# A minibinder at a methionine ringed by positive charge

A lone methionine sits among arginines and lysines on one face of this target, an AMP-activated protein kinase glycogen-binding domain-containing protein from the PVC group of bacteria. A 65-residue minibinder is modelled against that face. All structures and effects described here are computed predictions, unverified by experiment.

Target sequence: MAQKKNNVRRRRVVFEYEADPGSEVYVAGSFNDWKENAKKLKDQDGEGHFKATAMIPLGTHEYKFKVSGKWCIDPNNPNISKNCHGTLNNVLIVE

Starting binder: MESELELILQAAYELVEDHFKRYGKSKGVSVNKVYDILEKDYGKSLDKSLIKDLIKEIIEEFENQ

Computed backbone of the complex, before any changes:
Amino acid sequence: MAQKKNNVRRRRVVFEYEADPGSEVYVAGSFNDWKENAKKLKDQDGEGHFKATAMIPLGTHEYKFKVSGKWCIDPNNPNISKNCHGTLNNVLIVE
Amino acid sequence: MESELELILQAAYELVEDHFKRYGKSKGVSVNKVYDILEKDYGKSLDKSLIKDLIKEIIEEFENQ
């Protein structure tokens, strides 16, 4: 029986963002190589509650939302980092 | 601090990842097929609807890369 004991451990993380219904909301971060359109949040009830679940590796990550083409900080996560370019990103710690 | 759900989702992620490594996007992957494999390994699932929804979200993540 083959076992994948060396696979990266991941945890379920829920990303949420409040925006006008009809918005396009994505999350990008170190966990997806900052691929801007890879992880779309969905507004299931049409009330502007955008949500997605992702399996994120253990460790410290940075992320940001792209909301209808504009980069936005997660307003519900006060843990913010400023990179060497002066851009603000949220910090996500997965344990 | 690993719940049964976390273990199942880790396994689901690995199954889907292996599929895309072997076939890329040229072959579809079935939520039901992934679920059936997990059910065989973990016995009766705690919440079939929830687990299938999460499997679907995992598959979509790989399809959109």

The methionine is target M55. Binder helix 1 runs past it along target R10, R11 and R12, while helix 3 reaches target T53, K39 and K42. Each variant is built on the running best, initially the starting binder, and compared with it.

## Around the target's central strands

Problem: What does Q10K do to affinity for the target?

Solution: It sharply reduces predicted affinity. Binder Q10, in helix 1, hydrogen-bonds to the backbone of target V8 and R10, whereas the lysine variant has no reliable placement. Lysine cannot accept hydrogen bonds as glutamine does, and its charge probably clashes with the nearby arginines.

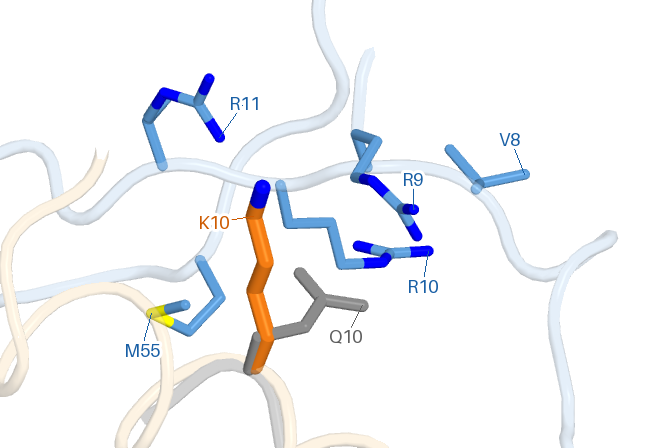
Q10K laid onto the earlier pose, with the old side chain gray, the new one orange, and target V8, R9, R10, R11 and M55 blue. Here and below, any dashes link polar atoms that lie close in one sampled model; the text follows the consensus of the predictions, so the two can differ.

Problem: Can the variant with L9I and E57H out-bind the running best?

Solution: No, it is predicted to fall short. Binder L9 in helix 1 rests against target R12 and M55. Binder E57 in helix 3 pairs with target K39, touches A52 and T53, and hydrogen-bonds to the T53 backbone. The variant's position is uncertain, and either the altered branching or the lost charge could be responsible.

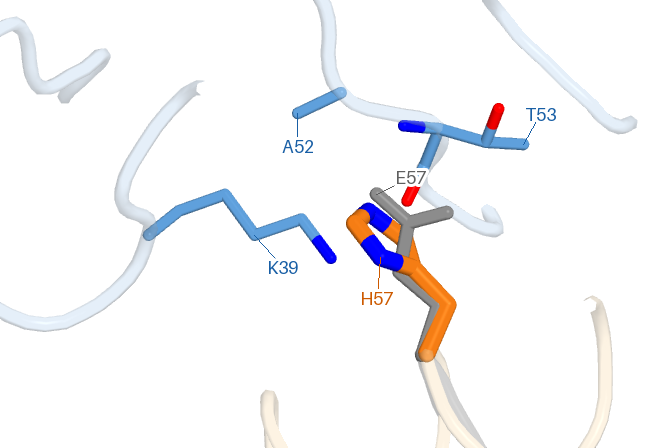
E57H laid onto the earlier pose beside target K39, A52 and T53.

Problem: Do Y13H and I58L strengthen the binder's hold on the target?

Solution: No, modelled binding gets weaker. Binder Y13 and I58 meet target M55 from helices 1 and 3, and the tyrosine also lies against target R10 and hydrogen-bonds to it. No clear pose emerges afterward, perhaps because a smaller ring and a reshaped neighbour cover the methionine less well.

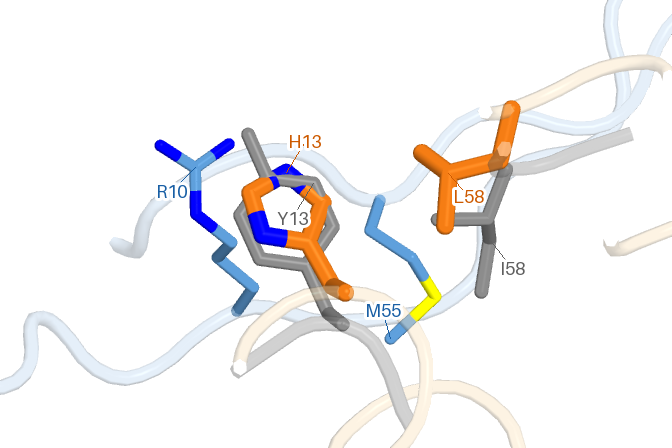
Y13H and I58L with target R10 and M55.

Problem: Is the interaction likely to be reinforced by Y13M alone?

Solution: No, it is predicted to be undermined. Methionine is hydrophobic but lacks the ring and hydroxyl that binder Y13 presents to target R10 and M55, and the variant docks uncertainly. Oiliness alone seems insufficient here.

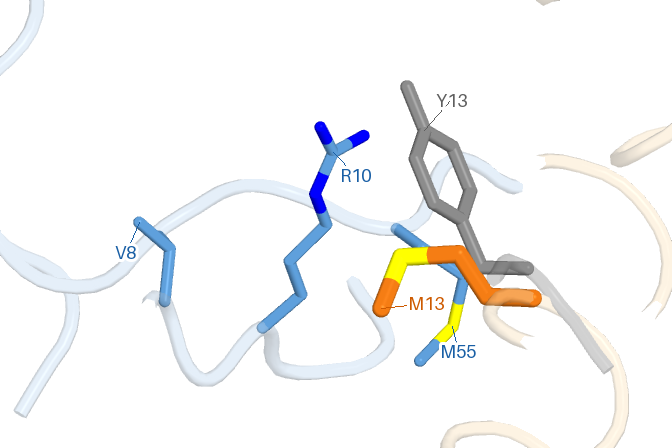
Y13M with target V8, R10 and M55.

## The binder's N-terminus and the target's arginines

Problem: Would M1S and E2D hurt how this binder sticks?

Solution: No, they are predicted to help greatly, and both enter the running best. Binder position 1 has no steady contact before or after, and shortening E2 in the same loop removes its salt bridge to target R11. Binder E6 trades its own R11 bridge for a hydrogen bond to the target R12 backbone, while binder Q10 and E57 lose contact with target V8 and A52, respectively. These changes do not readily explain the gain.

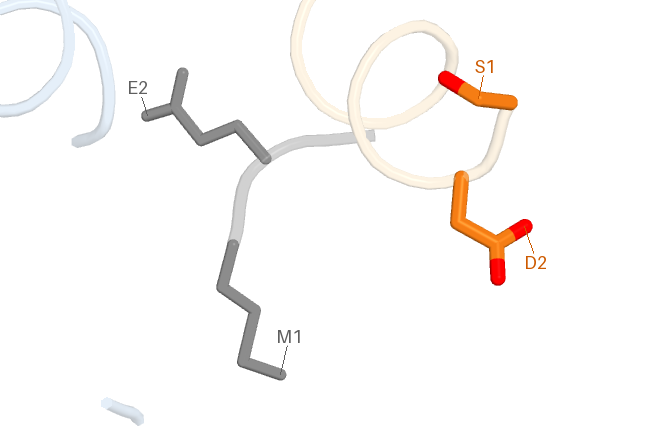
M1S and E2D, with the old binder laid onto the new pose and no target residue close enough to draw.

Problem: Would L54T and F62L tighten or loosen the grip?

Solution: They tighten the predicted grip considerably, and both are carried forward. In helix 3, binder L54 touches target T53, whereas T54 nestles against target R12 and hydrogen-bonds to it. Binder position 62 has no lasting contact either way.

The pose also shifts. Binder D2 gains salt bridges to target R9 and R11, and binder E6 leaves the R12 backbone to lean on R11. Binder E61 and N64 stop packing against target K39 and A38, respectively. A small hydroxyl-bearing residue plausibly suits the arginine, but neither substitution can take sole credit.

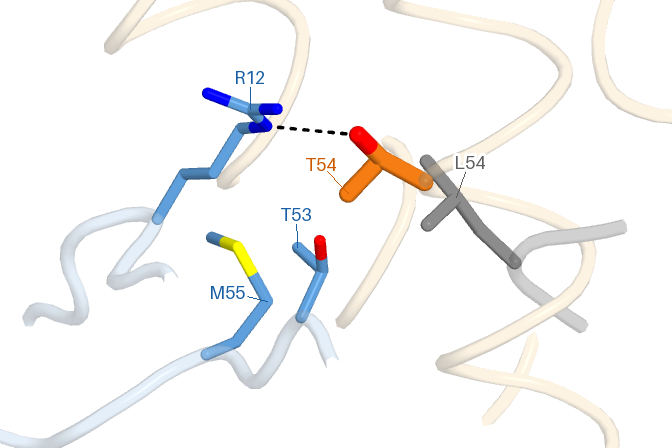
L54T with target R12, T53 and M55.

Problem: What do D41Y and L50K do to affinity?

Solution: They reduce computed affinity steeply. Binder D41 in helix 2 has no regular target partner, but L50 in helix 3 lies against target R12. Lysine there may repel the arginine, though the variant has no dependable pose and the tyrosine could also contribute.

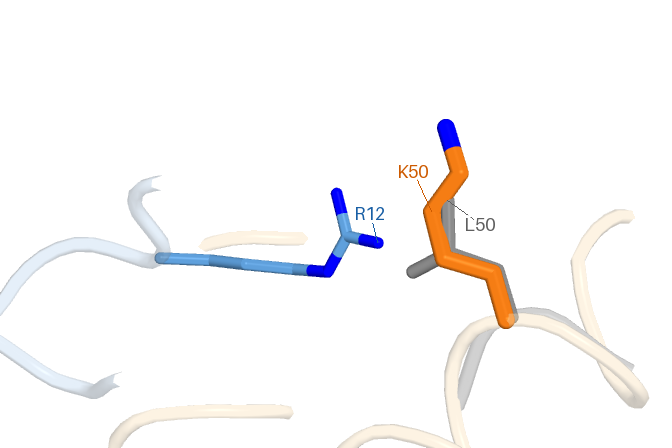
L50K beside target R12.

## Across helices 1 and 3

Problem: Can the E60Q variant out-bind the running best?

Solution: No, its predicted binding falls short. Binder E60 in helix 3 forms a salt bridge with target K42, while Q60 keeps no steady contact. The two side chains are similar in size, which points to charge as the useful feature.

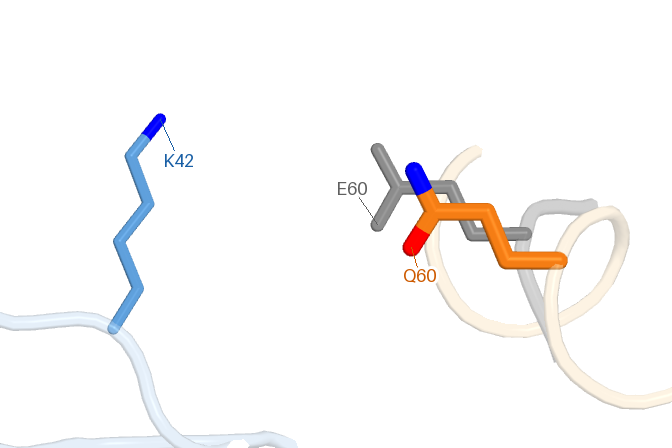
E60Q beside target K42.

Problem: Do Q10E and Y13W strengthen the binder's hold?

Solution: No, modelled binding gets much weaker. The binder adopts a different pose. Its position 10 leaves the backbone of target V8 and R10 for a salt bridge with R12 and a hydrogen bond with T53. Binder W13 still touches target M55 but exchanges R10 for R12. Attractive new contacts apparently need not make up for the arrangement they replace.

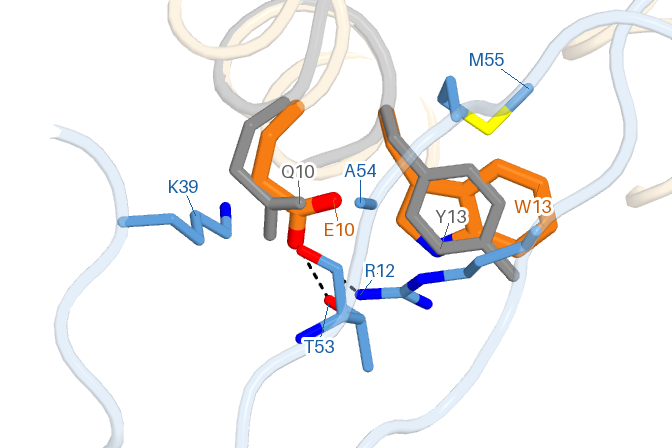
Q10E and Y13W, with the old binder laid onto the new pose, near target R12, K39, T53, A54 and M55.

Problem: Is the interaction likely to be reinforced by D2Q and E61Y?

Solution: No, it is predicted to be badly undermined. Binder D2 pairs with target R9 and R11, and binder E61 in helix 3 with target K39. Neutral replacements cannot form these salt bridges, which may be why the variant finds no settled position.

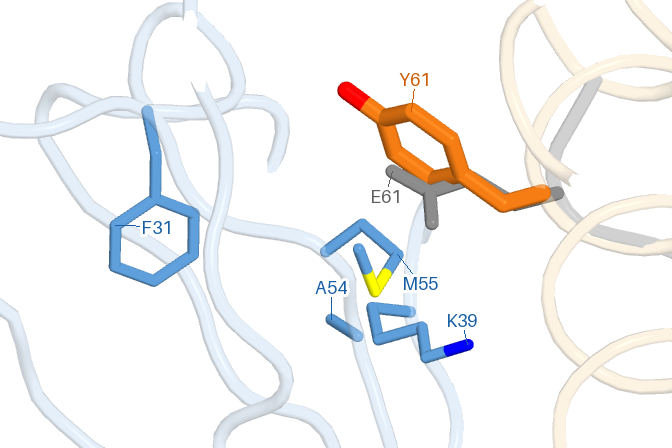
E61Y laid onto the earlier pose near target F31, K39, A54 and M55.

Problem: Would L9E and Y13G hurt how the binder sticks?

Solution: Yes, they are predicted to hurt severely. Binder L9 and Y13 both cover target M55, and without them the docking is unclear. Glutamate puts a charge against a hydrophobic patch, while glycine removes the ring and may destabilize helix 1.

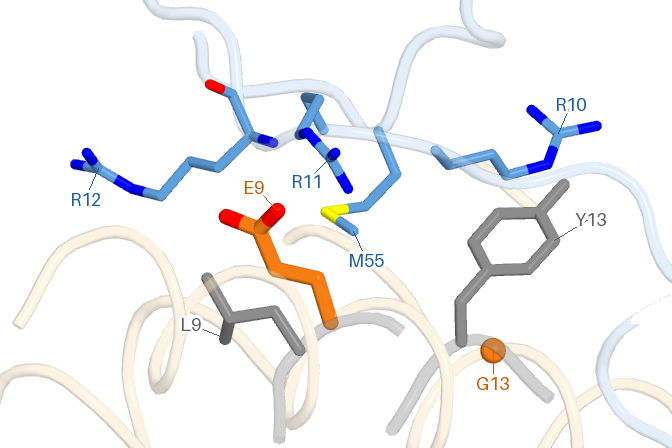
L9E and Y13G laid onto the earlier pose near target R10, R11, R12 and M55.

Problem: Would E14Q and T54Q tighten or loosen the grip?

Solution: They loosen the computed grip a great deal. Binder E14 in helix 1 touches and hydrogen-bonds to target N7, as binder T54 does with target R12. Glutamine can also hydrogen-bond, yet no trustworthy pose results. Extra length at 54 or lost charge at 14 might be the cause.

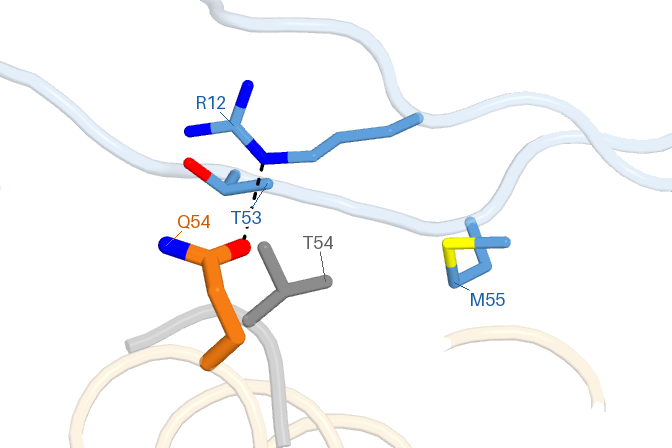
T54Q with target R12, T53 and M55.

Problem: What happens to affinity with L9Y and L50W?

Solution: Predicted affinity drops sharply. Both binder leucines sit against target R12, with L9 also reaching target M55. Aromatic rings can stack on arginine, but these may be too bulky for the space, and the variant's placement is unresolved.

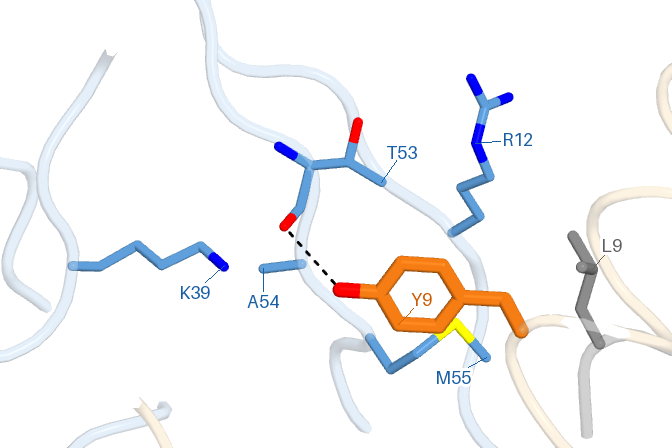
L9Y with target R12, K39, T53, A54 and M55.

## Binder acids near the target's lysines

Problem: Can the E61D variant out-bind the running best?

Solution: Yes, it is predicted to, and it becomes the running best. Binder D61 keeps the salt bridge that E61 makes to target K39 and now also packs against that lysine. The shorter acid seems to fit more snugly while supplying the same charge.

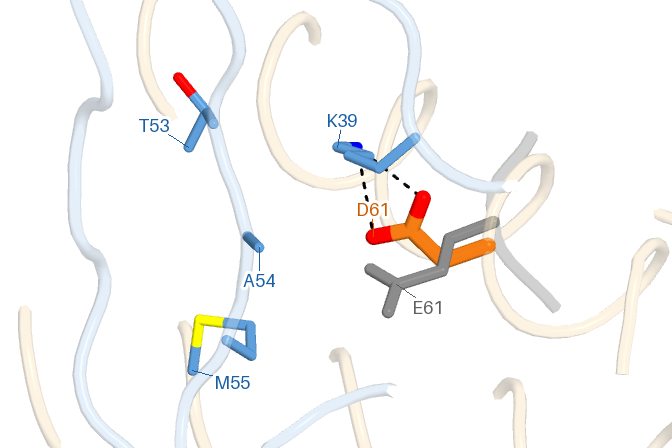
E61D with target K39, T53, A54 and M55.

Problem: Does D18E strengthen the binder's hold?

Solution: No, modelled binding stays roughly where it is, so D18 remains. This helix 1 residue pairs with target K4 in the starting design, but by now neither it nor its glutamate replacement makes a steady contact.

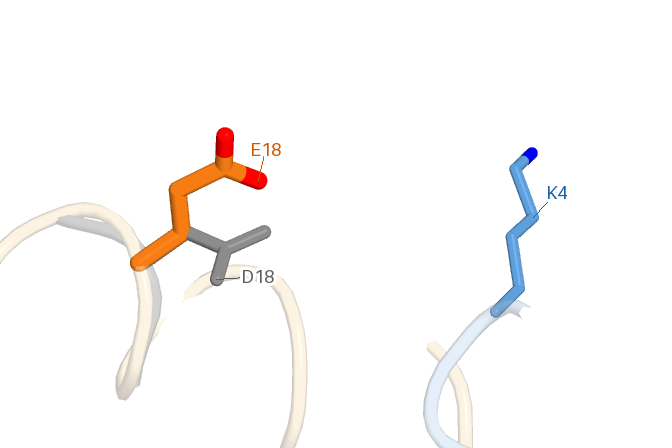
D18E with target K4.

Problem: Is the interaction likely to be reinforced by Y13E and E57H?

Solution: No, it is expected to be greatly undermined. The binder gives up both the ring against target R10 and M55 and the acid facing target K39. With no convincing pose for the variant, either loss or both could be to blame.

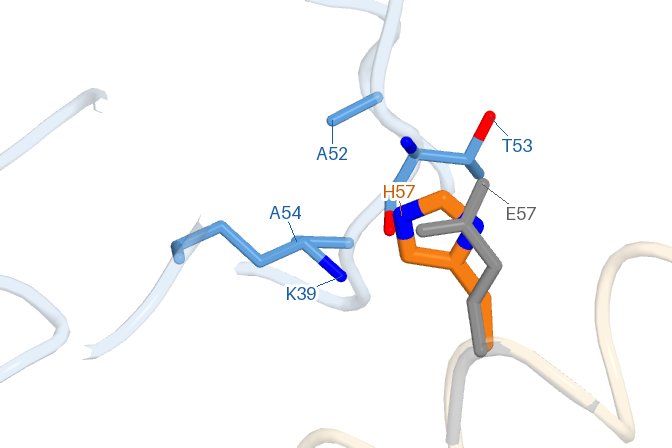
E57H laid onto the earlier pose beside target K39, A52, T53 and A54.

Problem: Would L50A and D61N hurt how the binder sticks?

Solution: Yes, the predicted damage is large. Alanine shortens the binder side chain that reaches target R12, and asparagine neutralizes the acid paired with target K39. Both changes plausibly cost contacts, though the variant cannot be placed reliably.

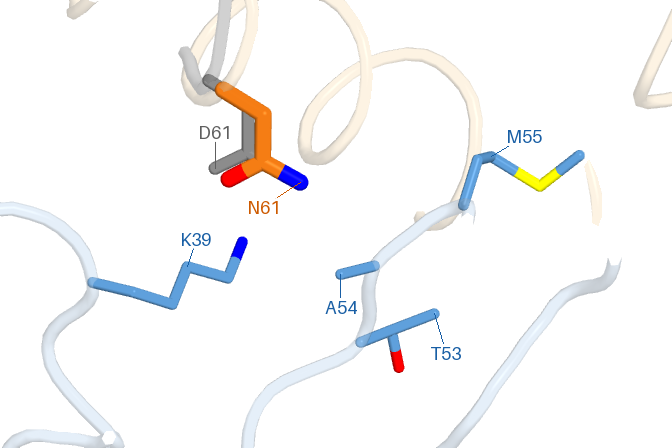
D61N laid onto the earlier pose near target K39, T53, A54 and M55.

## What this target wants from a binder

The best design overall carries M1S, E2D, L54T, E61D and F62L, and is predicted to bind far better than the start, with a well-defined modelled interface.

Final binder: SDSELELILQAAYELVEDHFKRYGKSKGVSVNKVYDILEKDYGKSLDKSLIKDTIKEIIEDLENQ

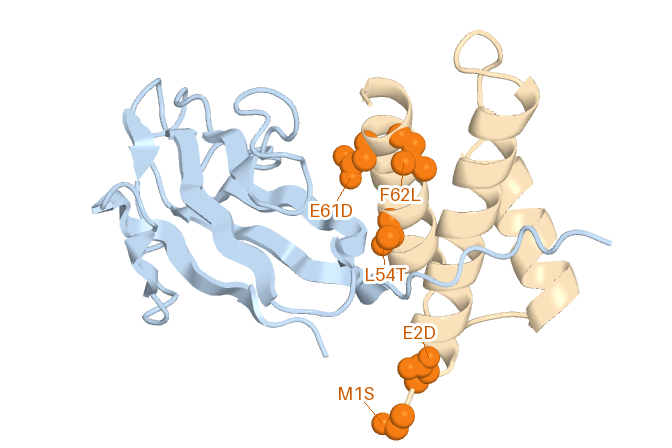
The final complex, with the target pale blue, the binder pale orange, and side chains that differ from the start as orange spheres.

The predictions favor a hydrophobic centre, with binder L9, Y13 and I58 covering target M55. Beside it, the tyrosine hydrogen-bonds to target R10, and the neutral amide of binder Q10 holds the target backbone. Target R12 is met by medium-sized leucines at binder positions 9 and 50 and a small polar threonine at 54.

Around that centre, they favor acids: binder D2 and E6 toward target R11, with D2 also reaching R9; binder E57 and D61 toward target K39; and binder E60 toward target K42.

Single substitutions give the clearest evidence, supporting glutamine over lysine at binder position 10, tyrosine over methionine at 13, a negative charge at 60 and the shorter acid at 61. Paired substitutions suggest, less certainly, avoiding positive charge beside the target's arginines, neutral replacements for salt-bridging acids, and charged, much larger or much smaller side chains in place of binder L9 and L50.